The target is hypoxanthine phosphoribosyltransferase, a purine salvage enzyme, from candidate division WS6 bacterium 34_10. The site combines a charged helix face, a short strand and a neighbouring loop.

Target sequence: MIENNSENEAVYEVLLTEDQISERICELGDEIIEDYKDSDKELILVGILNGAYMFTSDLSKRLEPLSPYVDFIGFSSYPEGEKPNQLPELRLDTKLNIDGKNVIIVEDIVDTGHSIHEAKELLSRKNPNSIKVCSLLSKPSRREIEVEIDYLGFEIPNYWVVGFGLDEDEQFRFNEKIYRKIVR

The binder is a nanobody with this starting sequence: QVQLVETGGGLVQAGGSLRLSCAASGSTSSLLTVGWFRQAPGKEREFVATIYVVLGTTYYADSVKGRFTISRDNGKNMVYLQMHSLKPEDTAIYYCAAAYAYTREDSSKYNYWGQGTQVTVSS

This is the structural model for those sequences.
């Protein structure tokens, strides 16, 4: 008798604990404070919605000695087979004027590099004093274009990850840990 | 912010055993990977073993598989390399290394390195 039950039941295992994430954010914050403590320019964190909302929140708290401003950008893609990828629609632009200010783009994960590239292009047109990139995760095996990550939390293999802002179908963002999804 | 110190090296006869220890200090809770590498005189540094500290997964170079075991204590403060059935070819300086990456043999991914401990296997 042939078993015809083939289930792709997902199993989630802890990849990064909440303590590991918290300590790493503190270390990244310390590096950023050291780099910017003597600057006479204002610092703005620009989080990439939705995924980086949690990382941006926690990082900004560590950066209290720098009194950073916090802003966000967000893009949409065209659903349902319309002209995807021709020109992504900017759903949320920065609220604050970044001209002459120091900008750190805050991202949850860099995989292909395209989202960081697009964000840098958008923000560069606003004449900031500087732009640097802080990312919690990097998947370098997924890279399609070169990007510089000035402050990197962790490097991971090509795993499907959820939690701490990272989602699967908008779920799991609230989790304090980052999990690896394993499909059986 | 992390310092690694290896201990346990020394002189041992072929067929003998040694246990190397790697003590990590500083901001260690965010590290993902600890590895052992070795370098014999006049040769390039080579991979020996890796452990993922959260996942517990281990990897070994083919030359040591079945003879060496990498492990860590329950307190997560120490990583060990238990070496059995030692051969003269195992003579090298052994280095502990740690990373914020899940990685294996790629030494360029390791952020911190110890000073090394000498292992000498006499015939």
């Amino acid at each position: 008798m042939i078993e015809n039950n083939s289930e792709n039941e997902a199993v989630y295992e802890v990849l990064l604990t909440e303590d590991q994430i918290s300590e790493r954010i503190c270390e990244l914050g310390d590096e950023i404070i050291e780099d910017y403590k003597d600057s006479d320019k204002e610092l703005i964190l620009v989080g990439i919605l939705n995924g980086a909302y949690m990382f941006t929140s926690d990082l900004s708290k560590r950066l209290e000695p720098l009194s950073p401003y916090v802003d966000f950008i967000g893009f949409s893609s065209y659903p349902e087979g319309e002209k995807p990828n021709q020109l992504p629609e900017l759903r949320l632009d920065t609220k604050l004027n970044i001209d002459g200010k120091n900008v750190i783009i805050v991202e949850d994960i860099v995989d292909t590099g395209h989202s960081i590239h697009e964000a840098k292009e958008l923000l560069s047109r606003k004449n900031p004093n500087s732009i640097k990139v802080c990312s919690l995760l990097s998947k370098p095996s997924r890279r399609e274009i070169e990007v510089e990550i000035d402050y990197l939390g962790f490097e991971i293999p090509n795993y499907w990850v959820v939690g701490f802002g990272l989602d699967e179908d908008e779920q799991f963002r609230f989790n304090e840990k980052i999990y690896r999804k394993i499909v059986r | 912010q992390v310092q690694l110190v290896e201990t346990g090296g020394g002189l041992v006869q072929a067929g003998g055993s040694l246990r190397l220890s790697c003590a990590a200090s500083g901001s260690t809770s965010s590290l993902l990977t600890v590895g052992w590498f070795r370098q014999a005189p006049g040769k390039e540094r080579e991979f020996v073993a890796t452990i993922y500290v959260v996942l517990g997964t281990t990897y070994y170079a083919d030359s040591v598989k079945g003879r060496f075991t990498i492990s860590r204590d329950n307190g997560k403060n120490m990583v060990y390399l238990q070496m059995h059935s030692l051969k003269p070819e195992d003579t090298a300086i052994y280095y502990c290394a740690a990373a914020y990456a899940y990685t294996r043999e790629d030494s360029s991914k390791y952020n911190y390195w110890g000073q090394g401990t000498q292992v000498t296997v006499s015939s």

All structures and outcomes here are computed predictions, not measurements. Numbering runs sequentially along each chain and follows no antibody scheme. Each candidate makes substitutions in the reference, the best binder so far.

## Candidate 1

In CDR1, binder S27 hydrogen-bonds to target E23 and touches E27. In CDR3, binder A101 rests against target E155. Should we worry about S27→K + A101→R?

Result: Yes, predicted binding is far worse, and the starting design remains the reference. No reliable bound arrangement emerges. Positive charges near glutamates look attractive, but these long side chains may not fit.

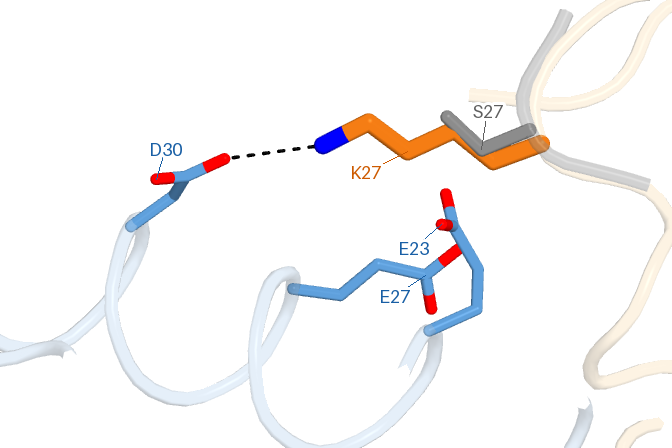
S27→K near target E23, E27 and D30, with the old side chain gray, the new one orange and target residues blue. Here and below, any dashes link polar atoms that lie close in one sampled model; the text follows the consensus of the predictions, so the two can differ.

## Candidate 2

Binder S30 sits against target E23, R24 and F154 and hydrogen-bonds to E27. Binder L32 touches target L16 and F154. Is there a penalty for S30→T + L32→I?

Result: Yes, a penalty is predicted, and neither is kept. The binder's placement becomes uncertain. Both substitutions add branching next to the backbone, which may crowd CDR1.

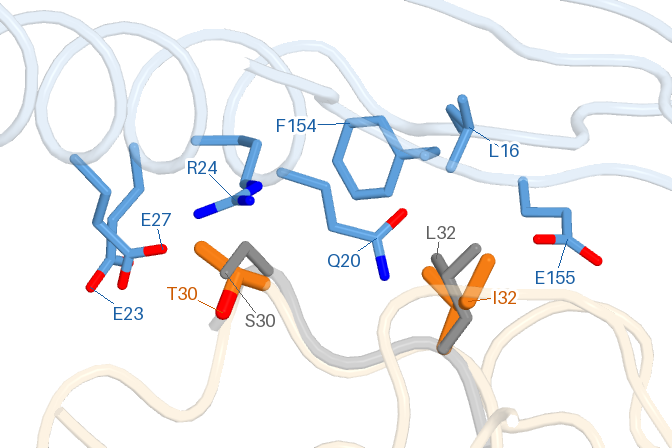
S30→T + L32→I among target L16, Q20, E23, R24, E27, F154 and E155.

## Candidate 3

L32→V shortens the binder side chain that meets target L16 and F154. Which binds more strongly, candidate or reference?

Result: The candidate is predicted to be stronger and becomes the reference. V32 keeps target F154 but gives up L16. Elsewhere, binder V54 and L55 gain contacts with target V14 and L15 respectively, and binder Y100 gains a hydrogen bond to target E27. The smaller hydrophobic group may let the other loops settle closer.

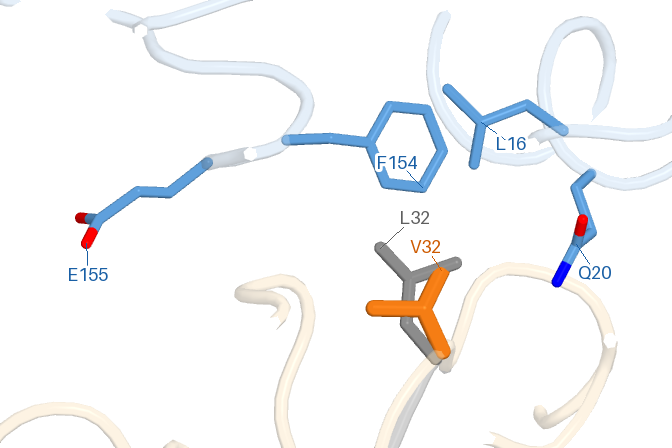
L32→V near target L16, Q20, F154 and E155.

## Candidate 4

Binder S29 only grazes target D19, Q20 and E23. Is S29→L likely to hurt the interaction?

Result: No, predicted binding stays about the same, so the reference is unchanged. L29 lies against target D19 and E23, but these acidic neighbours probably offer a hydrophobic side chain little reward.

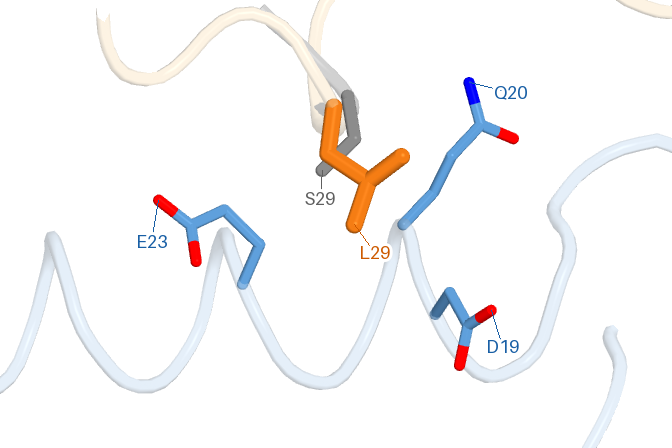
S29→L beside target D19, Q20 and E23.

## Candidate 5

Binder S30 and Y100 both touch target R24 and hydrogen-bond to E27. The tyrosine also pairs its backbone with that of target E155. Could S30→L + Y100→K wreck binding?

Result: Yes, binding is predicted to worsen sharply, and the pair is dropped. There is no dependable pose to inspect. Removing both hydroxyls that serve target E27 is one plausible cause, and placing lysine near target R24 is another.

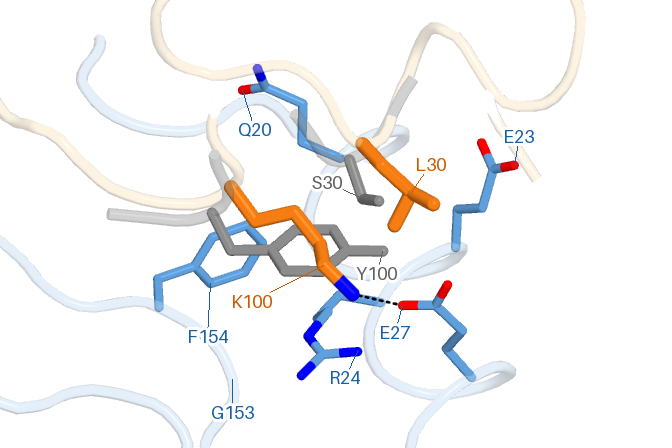
S30→L + Y100→K among target Q20, E23, R24, E27, G153 and F154.

## Candidate 6

Binder Y100 engages target R24, E27 and E155, and binder A101 also touches that last glutamate. Does Y100→W + A101→Y carry a cost?

Result: Yes, a large predicted cost, so the reference stands. W100 touches target R24 and F154, and Y101 touches target L152, F154 and E155, but position 100 loses its hydrogen bonds. Binder S29 and V54 gain contacts while binder S30 and L55 lose some. The added bulk seems to shift the interface without making up for the lost bonds.

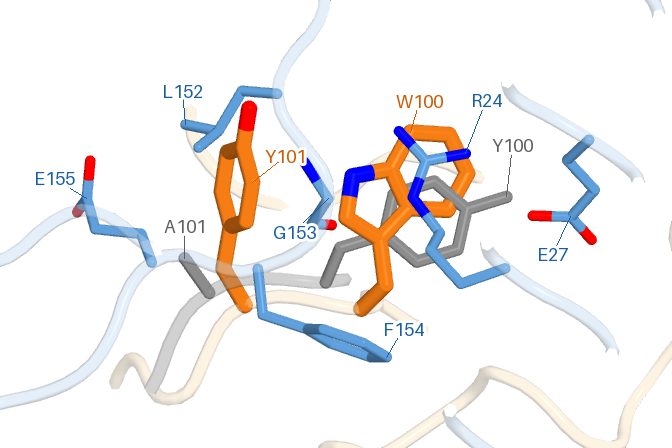
Y100→W + A101→Y near target R24, E27, L152, G153, F154 and E155.

## Candidate 7

Binder L31 hydrogen-bonds through its backbone to target Q20, while binder Y100 bonds to target E27 and E155. How does L31→V + Y100→F rank against the reference?

Result: The reference is predicted to bind more strongly and stays. V31 preserves the bond to target Q20. F100 still touches target R24 but loses its hydrogen bonds, and binder S30 leaves target F154. The missing hydroxyl is a likely cause, though V31 may contribute.

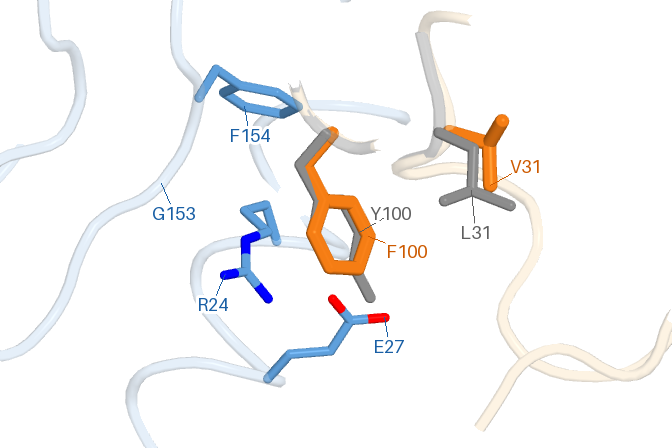
L31→V + Y100→F with target R24, E27, G153 and F154.

## Candidate 8

Binder S30 nestles between the target helix and target F154. In CDR2, binder V54 touches target V14. Would S30→H + V54→F harm the interaction?

Result: Yes, the predicted harm is severe, and neither is kept. The complex cannot be modelled with confidence. Either ring may need more room than its position offers.

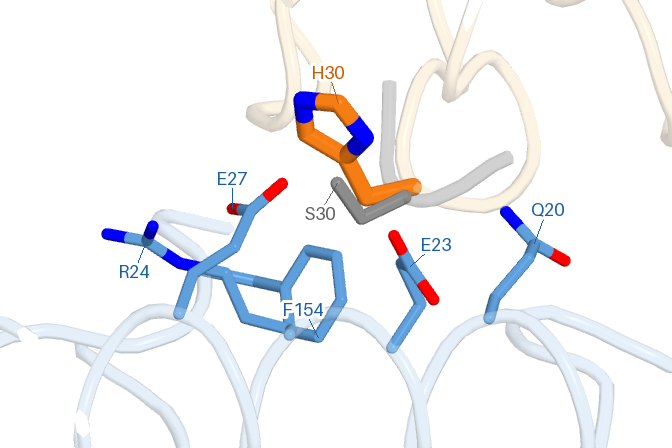
S30→H among target Q20, E23, R24, E27 and F154.

## Candidate 9

Binder L55 lies against target E13 and L15, and binder Y100 links target R24, E27 and E155. Is L55→F + Y100→T cause for concern?

Result: Yes, predicted binding falls steeply, and the reference holds. No trustworthy pose shows why. Threonine is probably too short to reach target E27, and phenylalanine may crowd the strand.

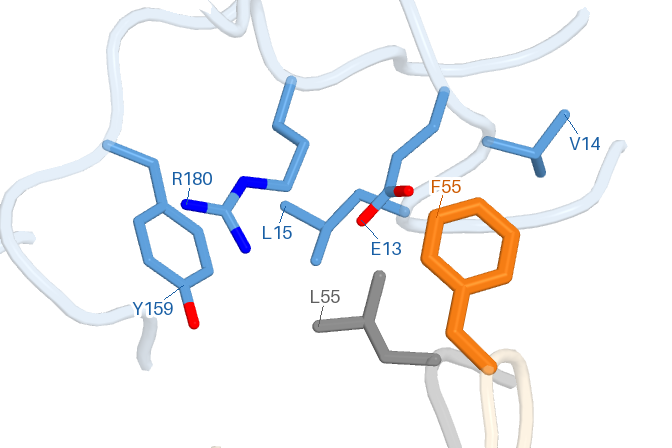
L55→F, laid onto the earlier design's pose, with target E13, V14, L15, Y159 and R180.

## Candidate 10

Binder S29 brushes target D19, Q20 and E23, while binder Y100 leans on target R24 and bonds to E27. Is there any penalty from S29→F + Y100→H?

Result: Yes, computed binding is weaker, and the pair is set aside. F29 contacts target D19 and E23. H100 keeps the backbone bond with target E155 but hydrogen-bonds to R24 in place of E27, and binder S30 loses target F154. The exchange of polar partners may be unfavorable, although neither substitution is isolated.

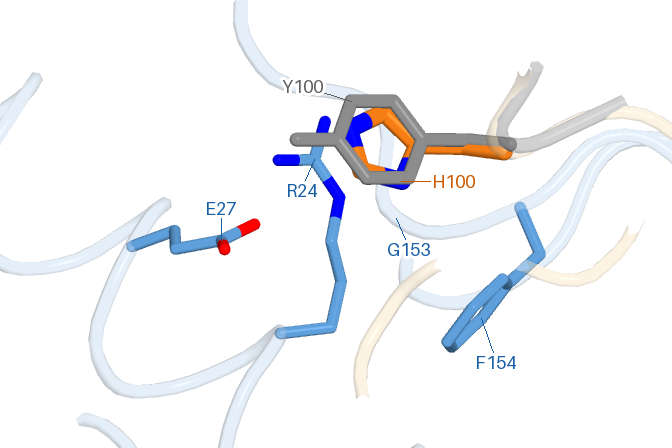
Y100→H near target R24, E27, G153 and F154.

## Candidate 11

Binder S30 bonds to target E27. Binder Y102 touches target L15, I156 and P157 and hydrogen-bonds to the backbones of L15 and E155. Which is stronger, S30→N + Y102→N or the reference?

Result: The reference stays, with far stronger predicted binding. The candidate finds no convincing placement. Asparagine may be too large at position 30, or too small and polar to replace the ring at 102.

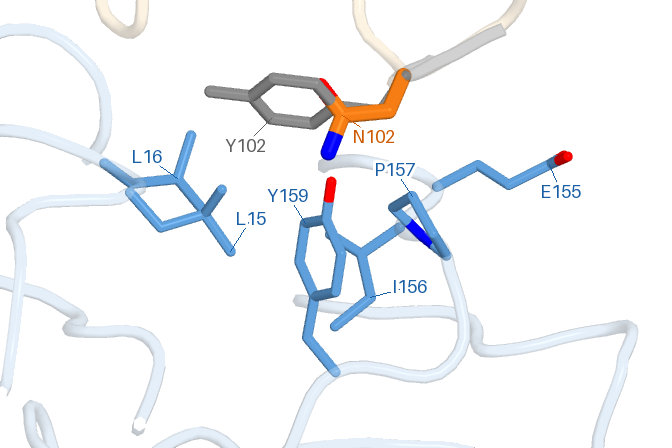
Y102→N, laid onto the earlier design's pose, with target L15, L16, E155, I156, P157 and Y159.

## Candidate 12

The backbone of binder L31 bonds to target Q20, and binder V54 meets target V14. Is L31→N + V54→L likely to weaken binding?

Result: Yes, predicted binding is much weaker, and both are discarded. The pose is uncertain, so contacts cannot explain the loss.

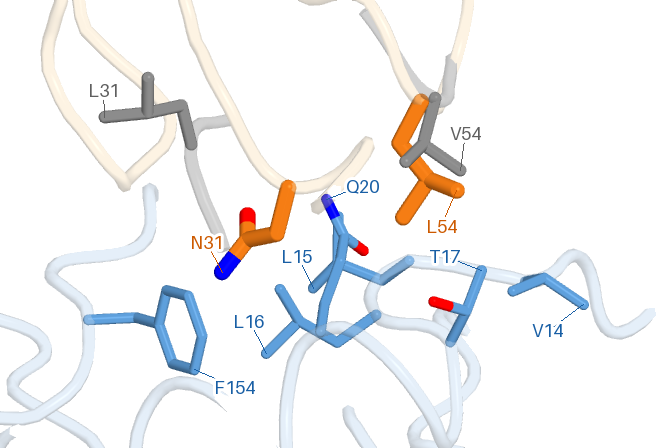
L31→N + V54→L, laid onto the earlier design's pose, with target V14, L15, L16, T17, Q20 and F154.

## Candidate 13

Binder S30 and Y100 share target E27 as a hydrogen-bond partner. Should S30→I + Y100→I worry us?

Result: Yes, a large drop in binding is predicted, and the reference remains. I30 touches target E23, R24 and E27 without a hydrogen bond, while I100 scarcely reaches the target. Hydrocarbon side chains appear to be poor replacements for hydroxyls beside this carboxylate.

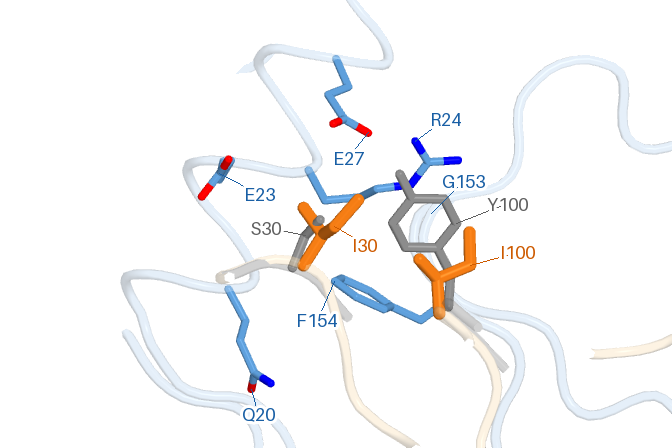
S30→I + Y100→I among target Q20, E23, R24, E27, G153 and F154.

## Candidate 14

Binder G56 has no consistent target contact. Binder Y102 rests on target L15, I156 and P157, with its hydroxyl bonded to the L15 backbone. Does G56→D + Y102→F bring a penalty?

Result: No, it brings a predicted gain and becomes the reference. F102 loses the hydroxyl bond but keeps the other contacts, including the backbone bond with target E155, and adds target L16. D56 makes no lasting contact, and binder S30 loses target F154. A plain ring may suit this hydrophobic patch, but the gain cannot be assigned to either substitution alone.

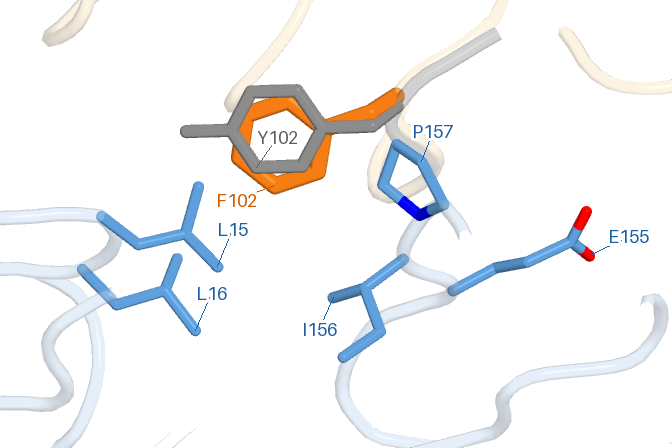
Y102→F near target L15, L16, E155, I156 and P157.

## Candidate 15

Binder S29 skims target D19, Q20 and E23, and binder R104 has no regular partner on the target. How does S29→L + R104→E compare with the reference?

Result: The candidate is predicted to bind more strongly, and both substitutions carry forward. L29 touches target E23, binder S27 loses its hydrogen bond to that residue, and E104 makes no stable contact. The contacts do not clearly explain the gain. S29→L alone looks neutral in an earlier reference, so E104 or the combination of changes may matter.

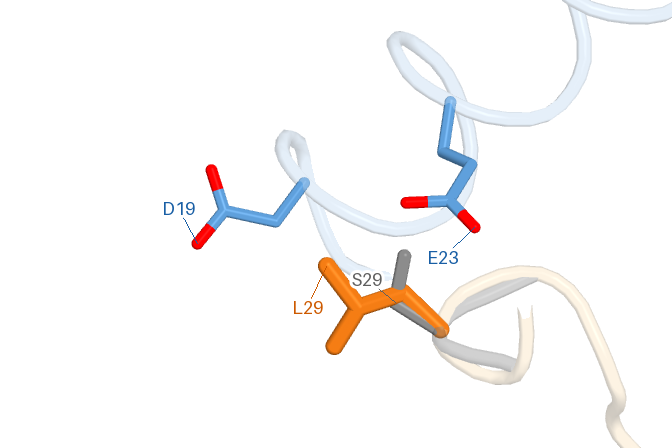
S29→L beside target D19 and E23.

## Candidate 16

Binder F102 contacts target L15, L16, I156 and P157, while binder E105 has no persistent target contact. Would F102→Y + E105→Y hurt the interaction?

Result: No, predicted binding is about the same, and the reference is retained. Y102 regains the bond to the target L15 backbone and gives up L16, while Y105 finds no steady partner. The hydrogen bond and the extra packing may be worth roughly the same.

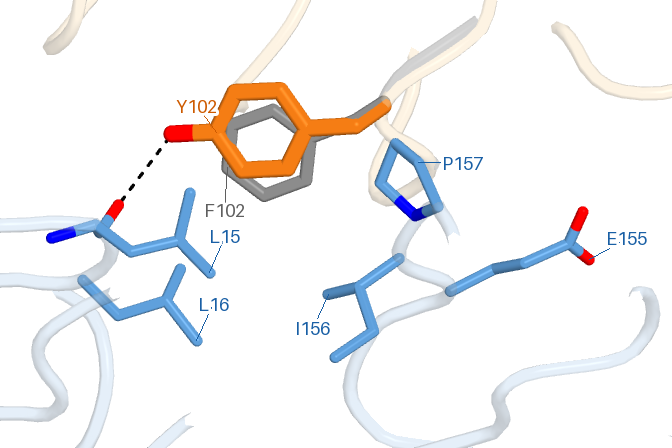
F102→Y near target L15, L16, E155, I156 and P157.

## The design and its lessons

The best design overall is candidate 15, carrying S29→L + L32→V + G56→D + Y102→F + R104→E. Its predicted binding is far better than that of the start, and its interface is modelled with confidence.

Final sequence: QVQLVETGGGLVQAGGSLRLSCAASGSTLSLVTVGWFRQAPGKEREFVATIYVVLDTTYYADSVKGRFTISRDNGKNMVYLQMHSLKPEDTAIYYCAAAYAFTEEDSSKYNYWGQGTQVTVSS

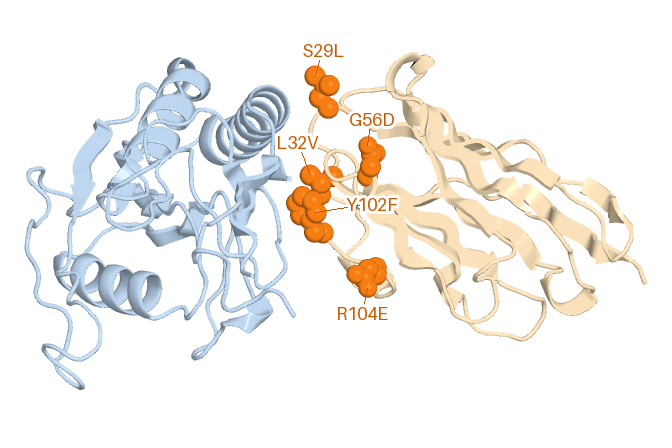
The whole final complex, with the target pale blue, the binder pale orange and side chains that differ from the start as orange spheres.

At the helix, the predictions favor a small serine at binder position 30 and tyrosine at 100, both hydrogen-bonded to target E27. Every candidate replacing either fares worse, though each also carries another substitution. Nearby, the backbone of binder L31 bonds to target Q20.

Along the target loop, they favor keeping the backbone pairing of binder positions 100 and 102 with target E155. That glutamate also touches the small binder A101 and forms a salt bridge with binder K109. Position 102 appears to want an aromatic ring, phenylalanine or tyrosine, against target L15, I156 and P157.

Elsewhere they favor modest hydrophobic side chains. Binder V54 and L55 cover the strand, and binder V32 meets target F154, which binder S30 also touches in the final model. L32→V is the only improvement traced to a single substitution. Binder position 29 tolerates leucine, and acidic residues at 56 and 104 accompany gains without steady contacts.

The predictions argue against removing the hydroxyls that serve target E27, adding bulk at binder positions 30, 54, 55 or 101, and assuming that a long positive side chain helps simply because a glutamate is near.